Side-chain requirements of a minibinder against a response regulator receiver protein

The site on this response regulator receiver protein from Desulfovibrionaceae poses a problem of mixed chemistry. A helix presents isoleucine, methionine and alanine side chains, a nearby loop adds a proline, and charged residues lie among them. A binder has to cover the nonpolar surface while leaving the charges with either water or a partner.

Target sequence: MTSARVMIVEDEAITAMATGAMLKRLGHVVAASVSTGEAALEAFFRHAPDLVLMDIRLDGDMDGIETACRMRRESNVPVVFVTAYVDERTRRLAAEAGPLAFVAKPLDEYDLDALLGQLPEIQAR

Starting sequence of the 64-residue binder: MKKKILSPKDFEQLKKYVEYYGRQPPFIQDLVEEIAKNARFPDEKGNIKEFDSAEELFDYIDSN

Folding the sequences together gives this model.
Amino acid sequence: MTSARVMIVEDEAITAMATGAMLKRLGHVVAASVSTGEAALEAFFRHAPDLVLMDIRLDGDMDGIETACRMRRESNVPVVFVTAYVDERTRRLAAEAGPLAFVAKPLDEYDLDALLGQLPEIQAR
Amino acid sequence: MKKKILSPKDFEQLKKYVEYYGRQPPFIQDLVEEIAKNARFPDEKGNIKEFDSAEELFDYIDSN
Repeated sequence: MTSARVMIVEDEAITAMATGAMLKRLGHVVAASVSTGEAALEAFFRHAPDLVLMDIRLDGDMDGIETACRMRRESNVPVVFVTAYVDERTRRLAAEAGPLAFVAKPLDEYDLDALLGQLPEIQAR
Repeated sequence: MKKKILSPKDFEQLKKYVEYYGRQPPFIQDLVEEIAKNARFPDEKGNIKEFDSAEELFDYIDSN
């Protein structure tokens, strides 16, 4: 089983820590954990993660949809949106970023494991 | 390493996580242990609460 390097973009500290705990239990690595879109773009460049878990709602001027779009202009990195509520309008806007999936909060360890299992190309390291 | 001070809002979120998932899931145990080791919370009076163990933090959650 291949260990993935996952970036967490989440503005609630407890949620970010819980997500990190789940990842570690599944044998993966938290490459970075950041709370704003701006910090996410910087960390993305530095860490080159295998997967980005992106909250749609973030502190600051840039939401998760915009952040994901900017990342995806530069990379084919898989992005999974994690959100407490997804109305149809928000889902349509988010789809423009081409996410791997949408996942409802609170995040489930089994769903997270399944998403990570969709990343077979990582192992060539 | 100095323990990080989390907000009262963070404490309320932690309580909601424990309430939703219960204590049994191993990631909840790991989360609470990590927080107890690395973090502190202000109480209503602004006093800083520290914890020596996950069990102590669970007890504090149950009491508040």

All complexes described here are models, and the outcomes drawn from them are predictions, not measurements.

At the start, the binder's first helix lies against target I14, T15, A18 and P106, and its second against target M17, A18, M22 and R25. Every substitution is in the binder, and each mutant is made from and compared with the parent sequence, the best design up to that point.

The first mutant is Y21F + I48L. Binder Y21, in the first helix, rests on target P106 and hydrogen bonds to the backbone of target L107, while I48, on a strand, has no lasting target contact. The modelled interaction gets stronger. F21 gives up the hydrogen bond but keeps P106 and adds target D108, suggesting that the ring matters more than the hydroxyl, although L48 could contribute indirectly. Both substitutions enter the parent sequence.

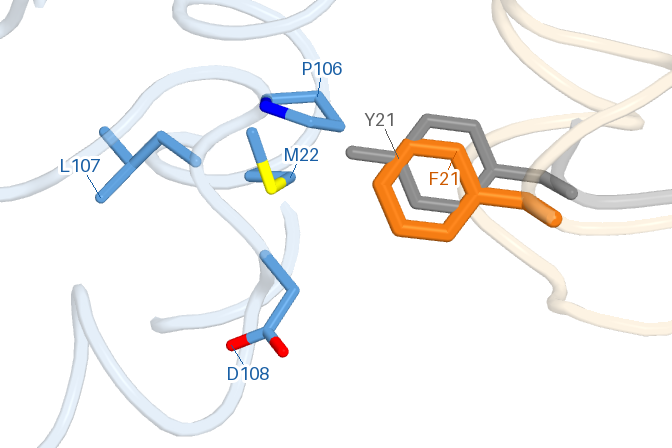
Y21F is shown near target M22, P106, L107 and D108, with the old side chain gray, the new one orange and target residues blue. These views use one predicted model apiece and draw its polar contacts as dashes; the text goes by what most predictions agree on, which may be fewer bonds.

L14F + F27L + E34K alters both helices, at residues touching target I14, M22 and M17 respectively. It is predicted to diminish binding sharply. F14 keeps its partner and L27 reaches target A18 as well as M22, but binder I35 loses target M17. K34 also sits close to target K24, so charge repulsion may compound the disturbed packing.

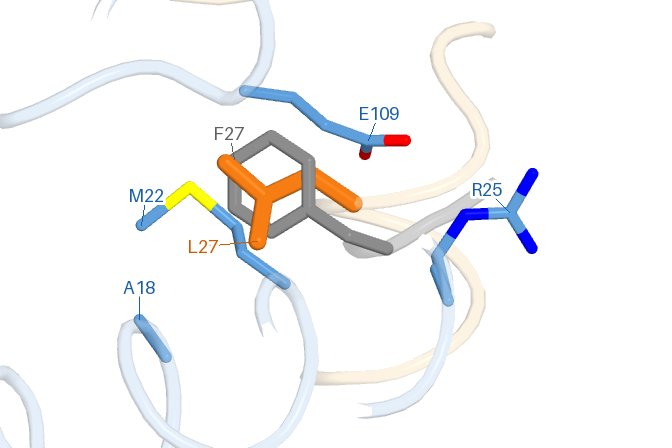
F27L is shown with target A18, M22, R25 and E109.

In D10L + L14W + F27Y, the first two original residues lie against target I14 and the third against target M22. This mutant is expected to be a much weaker binder. It has no reliable placement on the target, so crowding by the larger rings is only a possible explanation.

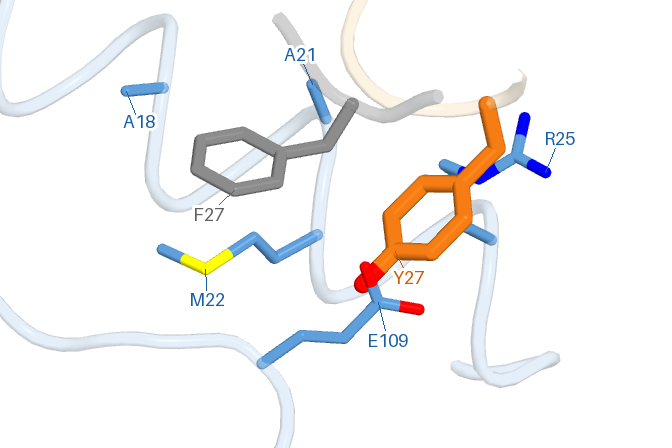
F27Y is laid onto the parent's pose beside target A18, A21, M22, R25 and E109.

Q13N + Y20T + N64Q changes two first-helix contacts and the noncontacting C-terminal residue. Binder Q13 touches target E12 and I14 and hydrogen bonds to T15, while Y20 leans on target P106. Predicted binding is essentially unchanged, and the parent sequence stays. N13 retains only target I14, and T20 just grazes P106, so neither the hydrogen bond nor this ring appears essential.

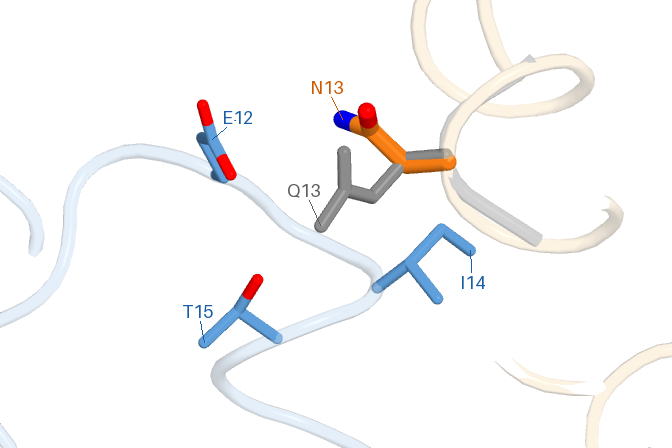
Q13N is shown beside target E12, I14 and T15.

L14I + Y17E replaces the leucine facing target I14 and the first-helix tyrosine spanning target I14, T15 and A18. The modelled interaction gets far weaker, and no dependable bound arrangement emerges. A plausible cause is that glutamate puts a charge, which is costly to remove from water, where a ring covered largely nonpolar surface.

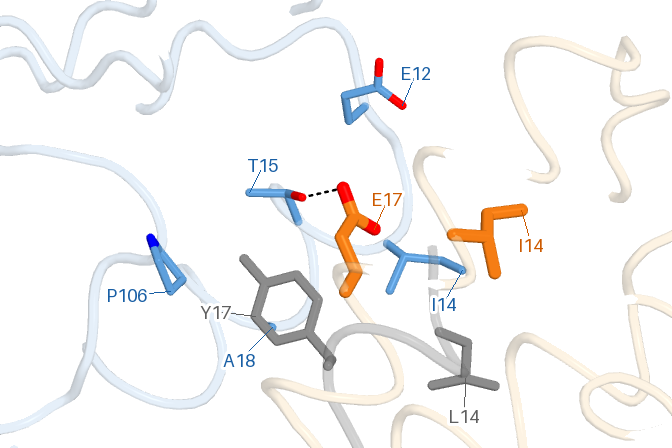
Binder substitutions Y17E and L14I are shown with target E12, I14, T15, A18 and P106.

L14F + L31F + I35V reshapes three hydrophobic residues: L14 on target I14 and, in the second helix, L31 on target M17 and A18 and I35 on M17. The combination is predicted to diminish binding. F31 extends to target I14 and binder E34 gains a salt bridge to target K24, but V35 scarcely reaches M17. Binder Q13 and Y17 lose their contacts with target T15, as P26 does with target R25, suggesting that the redistributed bulk shifts both helices.

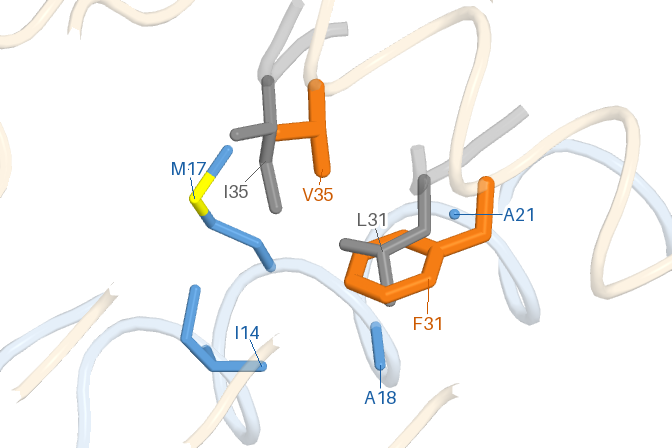
L31F and I35V are shown against target I14, M17, A18 and A21.

F27Y + D30E adds a hydroxyl to the ring on target M22 and lengthens the acid paired with target R25. A much weaker binder is expected. Y27 keeps M22 and meets target E109, E30 preserves the salt bridge, and binder Q13 loses its hydrogen bond to target T15. The hydroxyl may be poorly accommodated, but these contacts do not explain so large a loss.

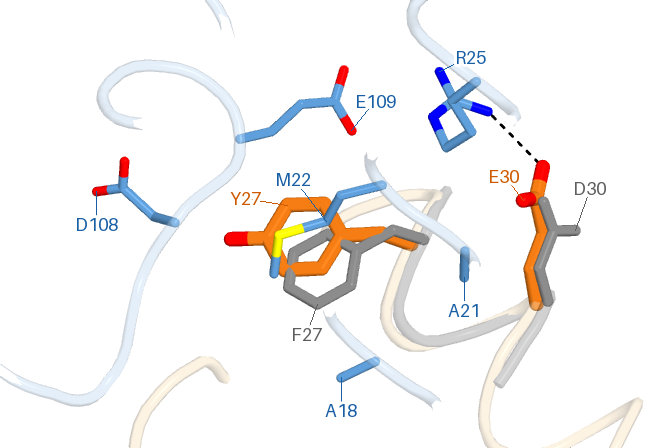
F27Y and D30E are shown with target residues including M22, R25 and E109.

L14H + E34K changes residues lying on target I14 and M17, respectively. Predicted binding falls steeply, and the binder's position becomes uncertain. Polar histidine may be a poor partner for isoleucine, and the lysine may again approach target K24, but their effects cannot be separated.

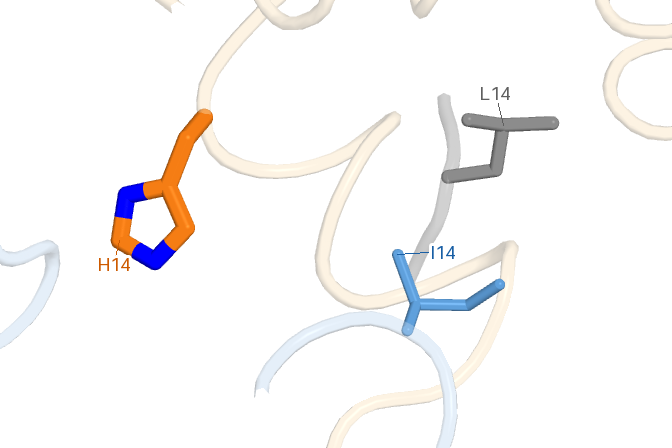
L14H is laid onto the parent's pose next to target I14.

In D10M + P26Y + L31F, the original residues touch target I14, target R25, and target M17 and A18, in that order. The modelled interaction gets much weaker, with no trustworthy pose to inspect. L31F recurs in a weakened mutant, hinting that a ring fits poorly there, though either companion could be responsible.

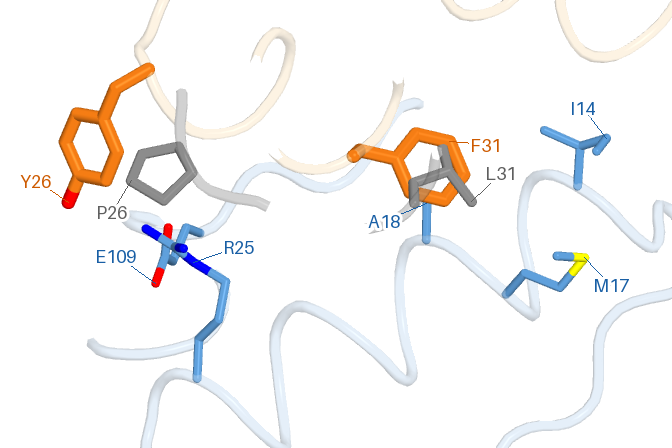
L31F and P26Y are shown with target I14, M17, A18, R25 and E109.

K9N + F21L replaces a first-helix lysine that brushes target E12 and the ring resting on target P106 and D108. It is predicted to diminish binding greatly. Neither new residue holds a target contact, and binder Q13 loses its hydrogen bond. Since K9 made so little contact, the likelier cause is that leucine cannot reach the target loop as phenylalanine does.

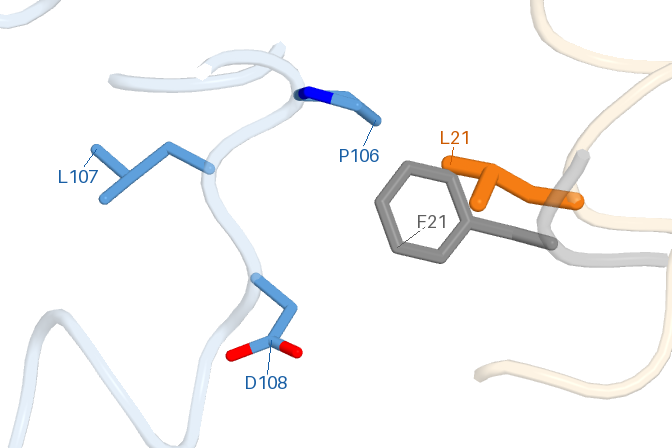
F21L is shown beside target P106, L107 and D108.

Y20L + I35Y removes a ring from beside target P106 and introduces one where isoleucine meets target M17. This is expected to be a far weaker binder, and its contacts cannot be assigned with confidence. Position 20 has already tolerated losing its ring, so suspicion falls on the bulky tyrosine at 35.

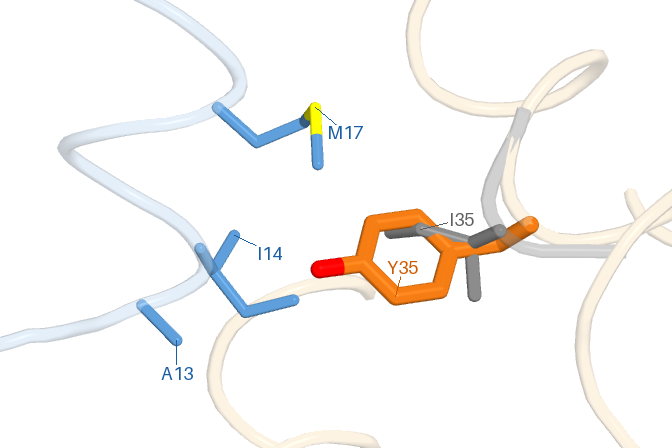
I35Y is shown with target A13, I14 and M17.

Q13R + Y17F + P26F changes the glutamine by target E12, I14 and T15, the tyrosine over target I14, T15 and A18, and the proline against target R25. The modelled interaction holds about level, and the parent sequence is retained. R13 forms a salt bridge with E12, while F17 and F26 keep their predecessors' partners. The hydroxyl at 17 looks dispensable, although gains and losses could be cancelling.

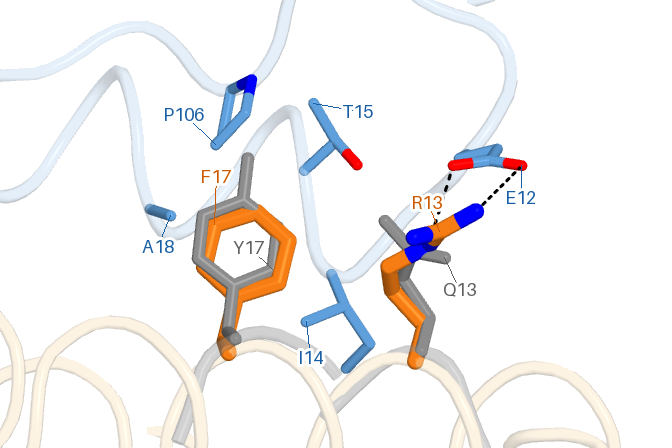
Y17F and Q13R are shown with target E12, I14, T15, A18 and P106.

F27I + D30E + E50Q alters the contact with target M22, the salt bridge to target R25 and a loop residue with no regular target partner. Binding is predicted to drop a long way. I27 touches target A21, M22 and R25, and E30 keeps the bridge, so the contacts offer no clear cause. Position 27 may need a flat ring, or position 30 the shorter acid.

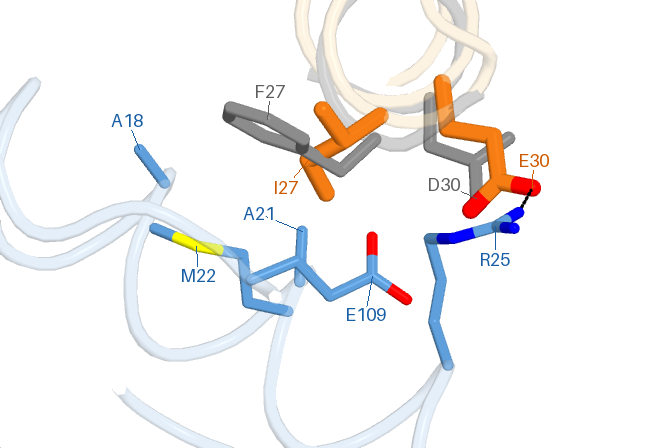
F27I and D30E are shown near target A18, A21, M22, R25 and E109.

L6M + F21Y changes a loop leucine that skims target I14 and restores the hydroxyl to the ring on target P106 and D108. The modelled interaction gets weaker. M6 makes only glancing contacts, while Y21 regains the hydrogen bond to target L107 and trades D108 for target M22. Together with the first mutant, this points to phenylalanine at 21, perhaps because the bond does not repay the cost of stripping water from the hydroxyl.

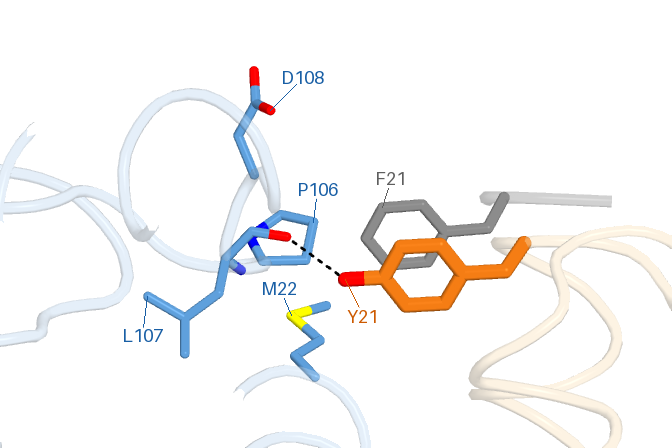
F21Y is shown with target M22, P106, L107 and D108.

Y17W + F27M enlarges the ring over target I14, T15 and A18 and swaps the ring on target M22 for a flexible chain. A weaker binder is expected. Both retain those partners and W17 adds target P106, but binder Q13 loses its hydrogen bond. Tryptophan may nudge the first helix, or methionine may cover M22 less well.

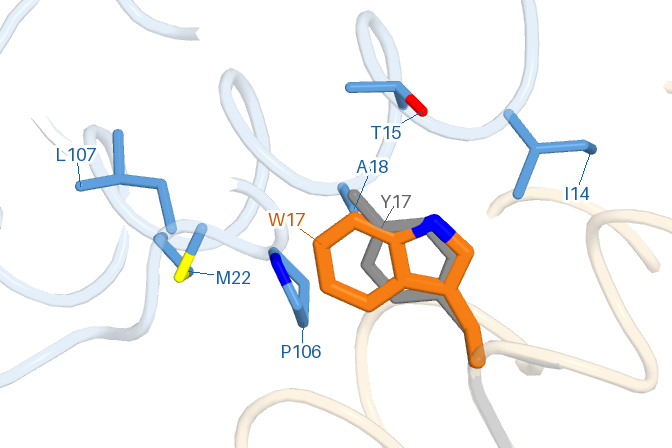
Y17W is shown among target residues including I14, T15, A18 and P106.

L14I + P26A + L31V changes the branching of the side chain against target I14 and trims those on target R25 and on target M17 and A18. It is predicted to diminish binding. A26 hardly reaches R25, V31 exchanges M17 for target A21, and binder Y17 loses target I14 and T15. New contacts by binder F27 and E34 suggest that the helices settle differently, without making up the loss.

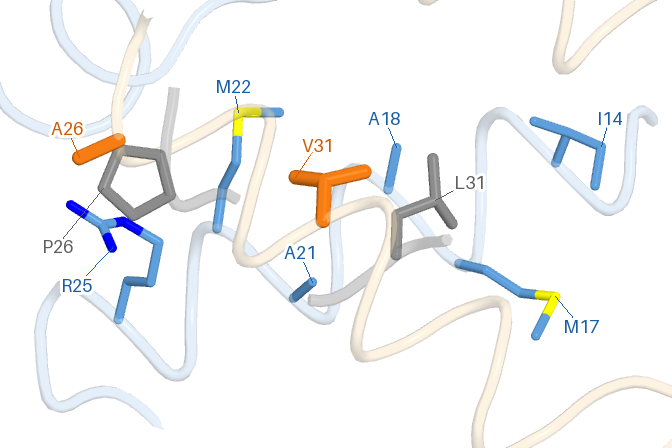
L31V and P26A are shown with target residues including M17, A18, A21 and R25.

L6E + F27Y puts an acid at the loop position grazing target I14 and a hydroxyl on the ring against target M22. The modelled interaction gets much weaker. E6 has no stable contact, and Y27 touches target A21, M22 and E109. Every mutant carrying F27Y has fared badly, possibly because its hydroxyl sits awkwardly near E109, but none tests it alone.

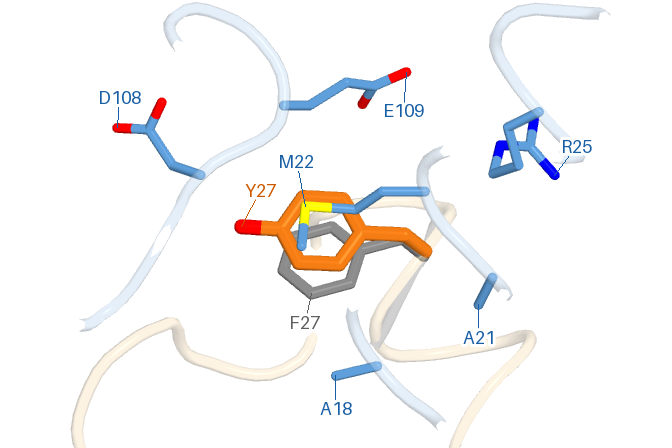
F27Y is shown beside target residues including A21, M22 and E109.

Q13N + A39I shortens the glutamine contacting target E12, I14 and T15 and enlarges a loop alanine with no lasting target contact. The pair is predicted to boost binding. N13 hydrogen bonds to E12, I39 lightly touches target M17, and binder L6 settles on target A13, though D10 loses target I14. Q13N appeared earlier in a neutral mutant, so the added hydrophobic reach at 39 may be what helps. Both substitutions join the parent sequence.

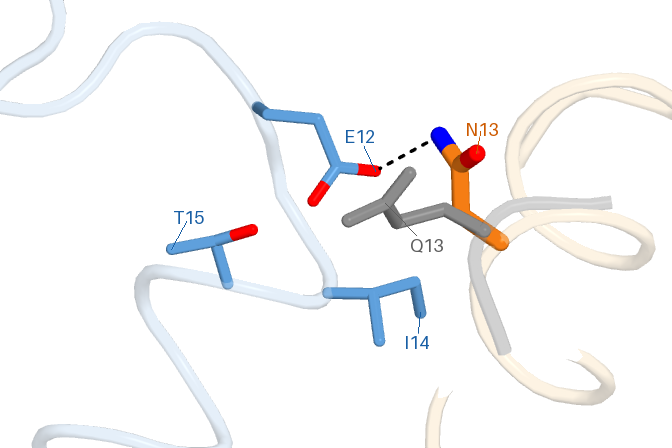
Q13N is shown with target E12, I14 and T15.

K4R + P25V + E33K changes two loop residues and one in the second helix, none in sustained contact with the target. The modelled interaction gets stronger, and all three are kept. R4 only brushes target A13, V25 and K33 stay off the target, and binder D10 regains target I14. These contacts explain little, and an effect on binder shape or overall charge is possible.

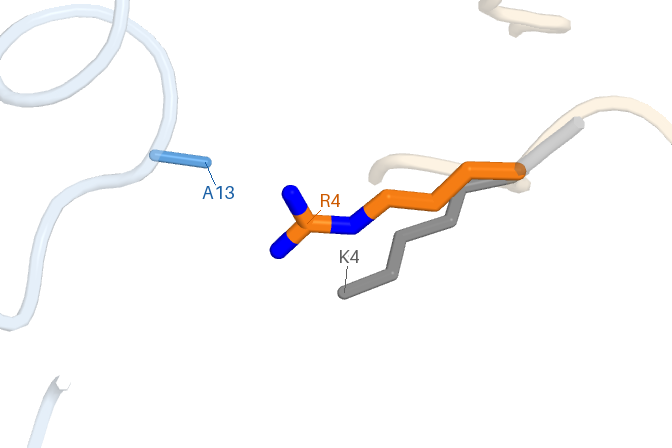
K4R is shown near target A13.

The best design overall carries K4R + Q13N + Y21F + P25V + E33K + A39I + I48L. Its interface is modelled with confidence, and it is expected to be a far stronger binder than the starting design.

Final sequence: MKKRILSPKDFENLKKYVEYFGRQVPFIQDLVKEIAKNIRFPDEKGNLKEFDSAEELFDYIDSN

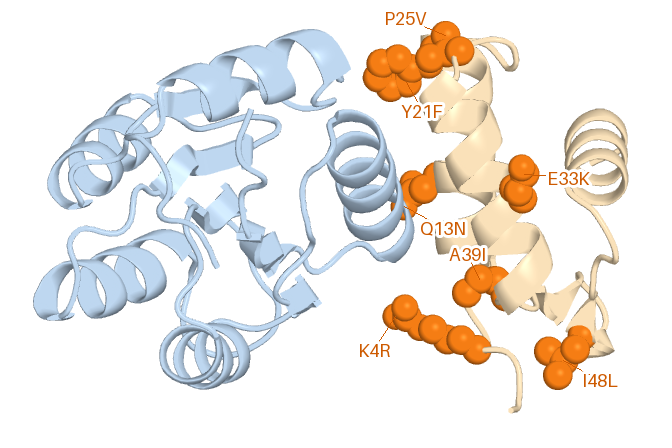
The final complex is shown with the target pale blue, the binder pale orange and side chains that differ from the start as orange spheres.

The predictions favor a closely fitted hydrophobic face, though every mutant combines substitutions and preferences at single positions remain inferences. Along the target helix, they favor binder L14 on target I14, L31 on target M17 and A18, and I35 and I39 around M17. They favor aromatic rings at three binder positions: tyrosine or phenylalanine at 17 over target I14, T15 and A18, phenylalanine at 21 on target P106 and D108, and phenylalanine at 27 on target M22. Binder D30 supplies the salt bridge to target R25, while positions 13, 20 and 26 appear more tolerant. The predictions argue against resizing or rebranching binder residues 14, 31 and 35, a polar residue at 14, an acid at 17, lysine at 34 near target K24, and either hydroxylating or removing the rings at 21 and 27.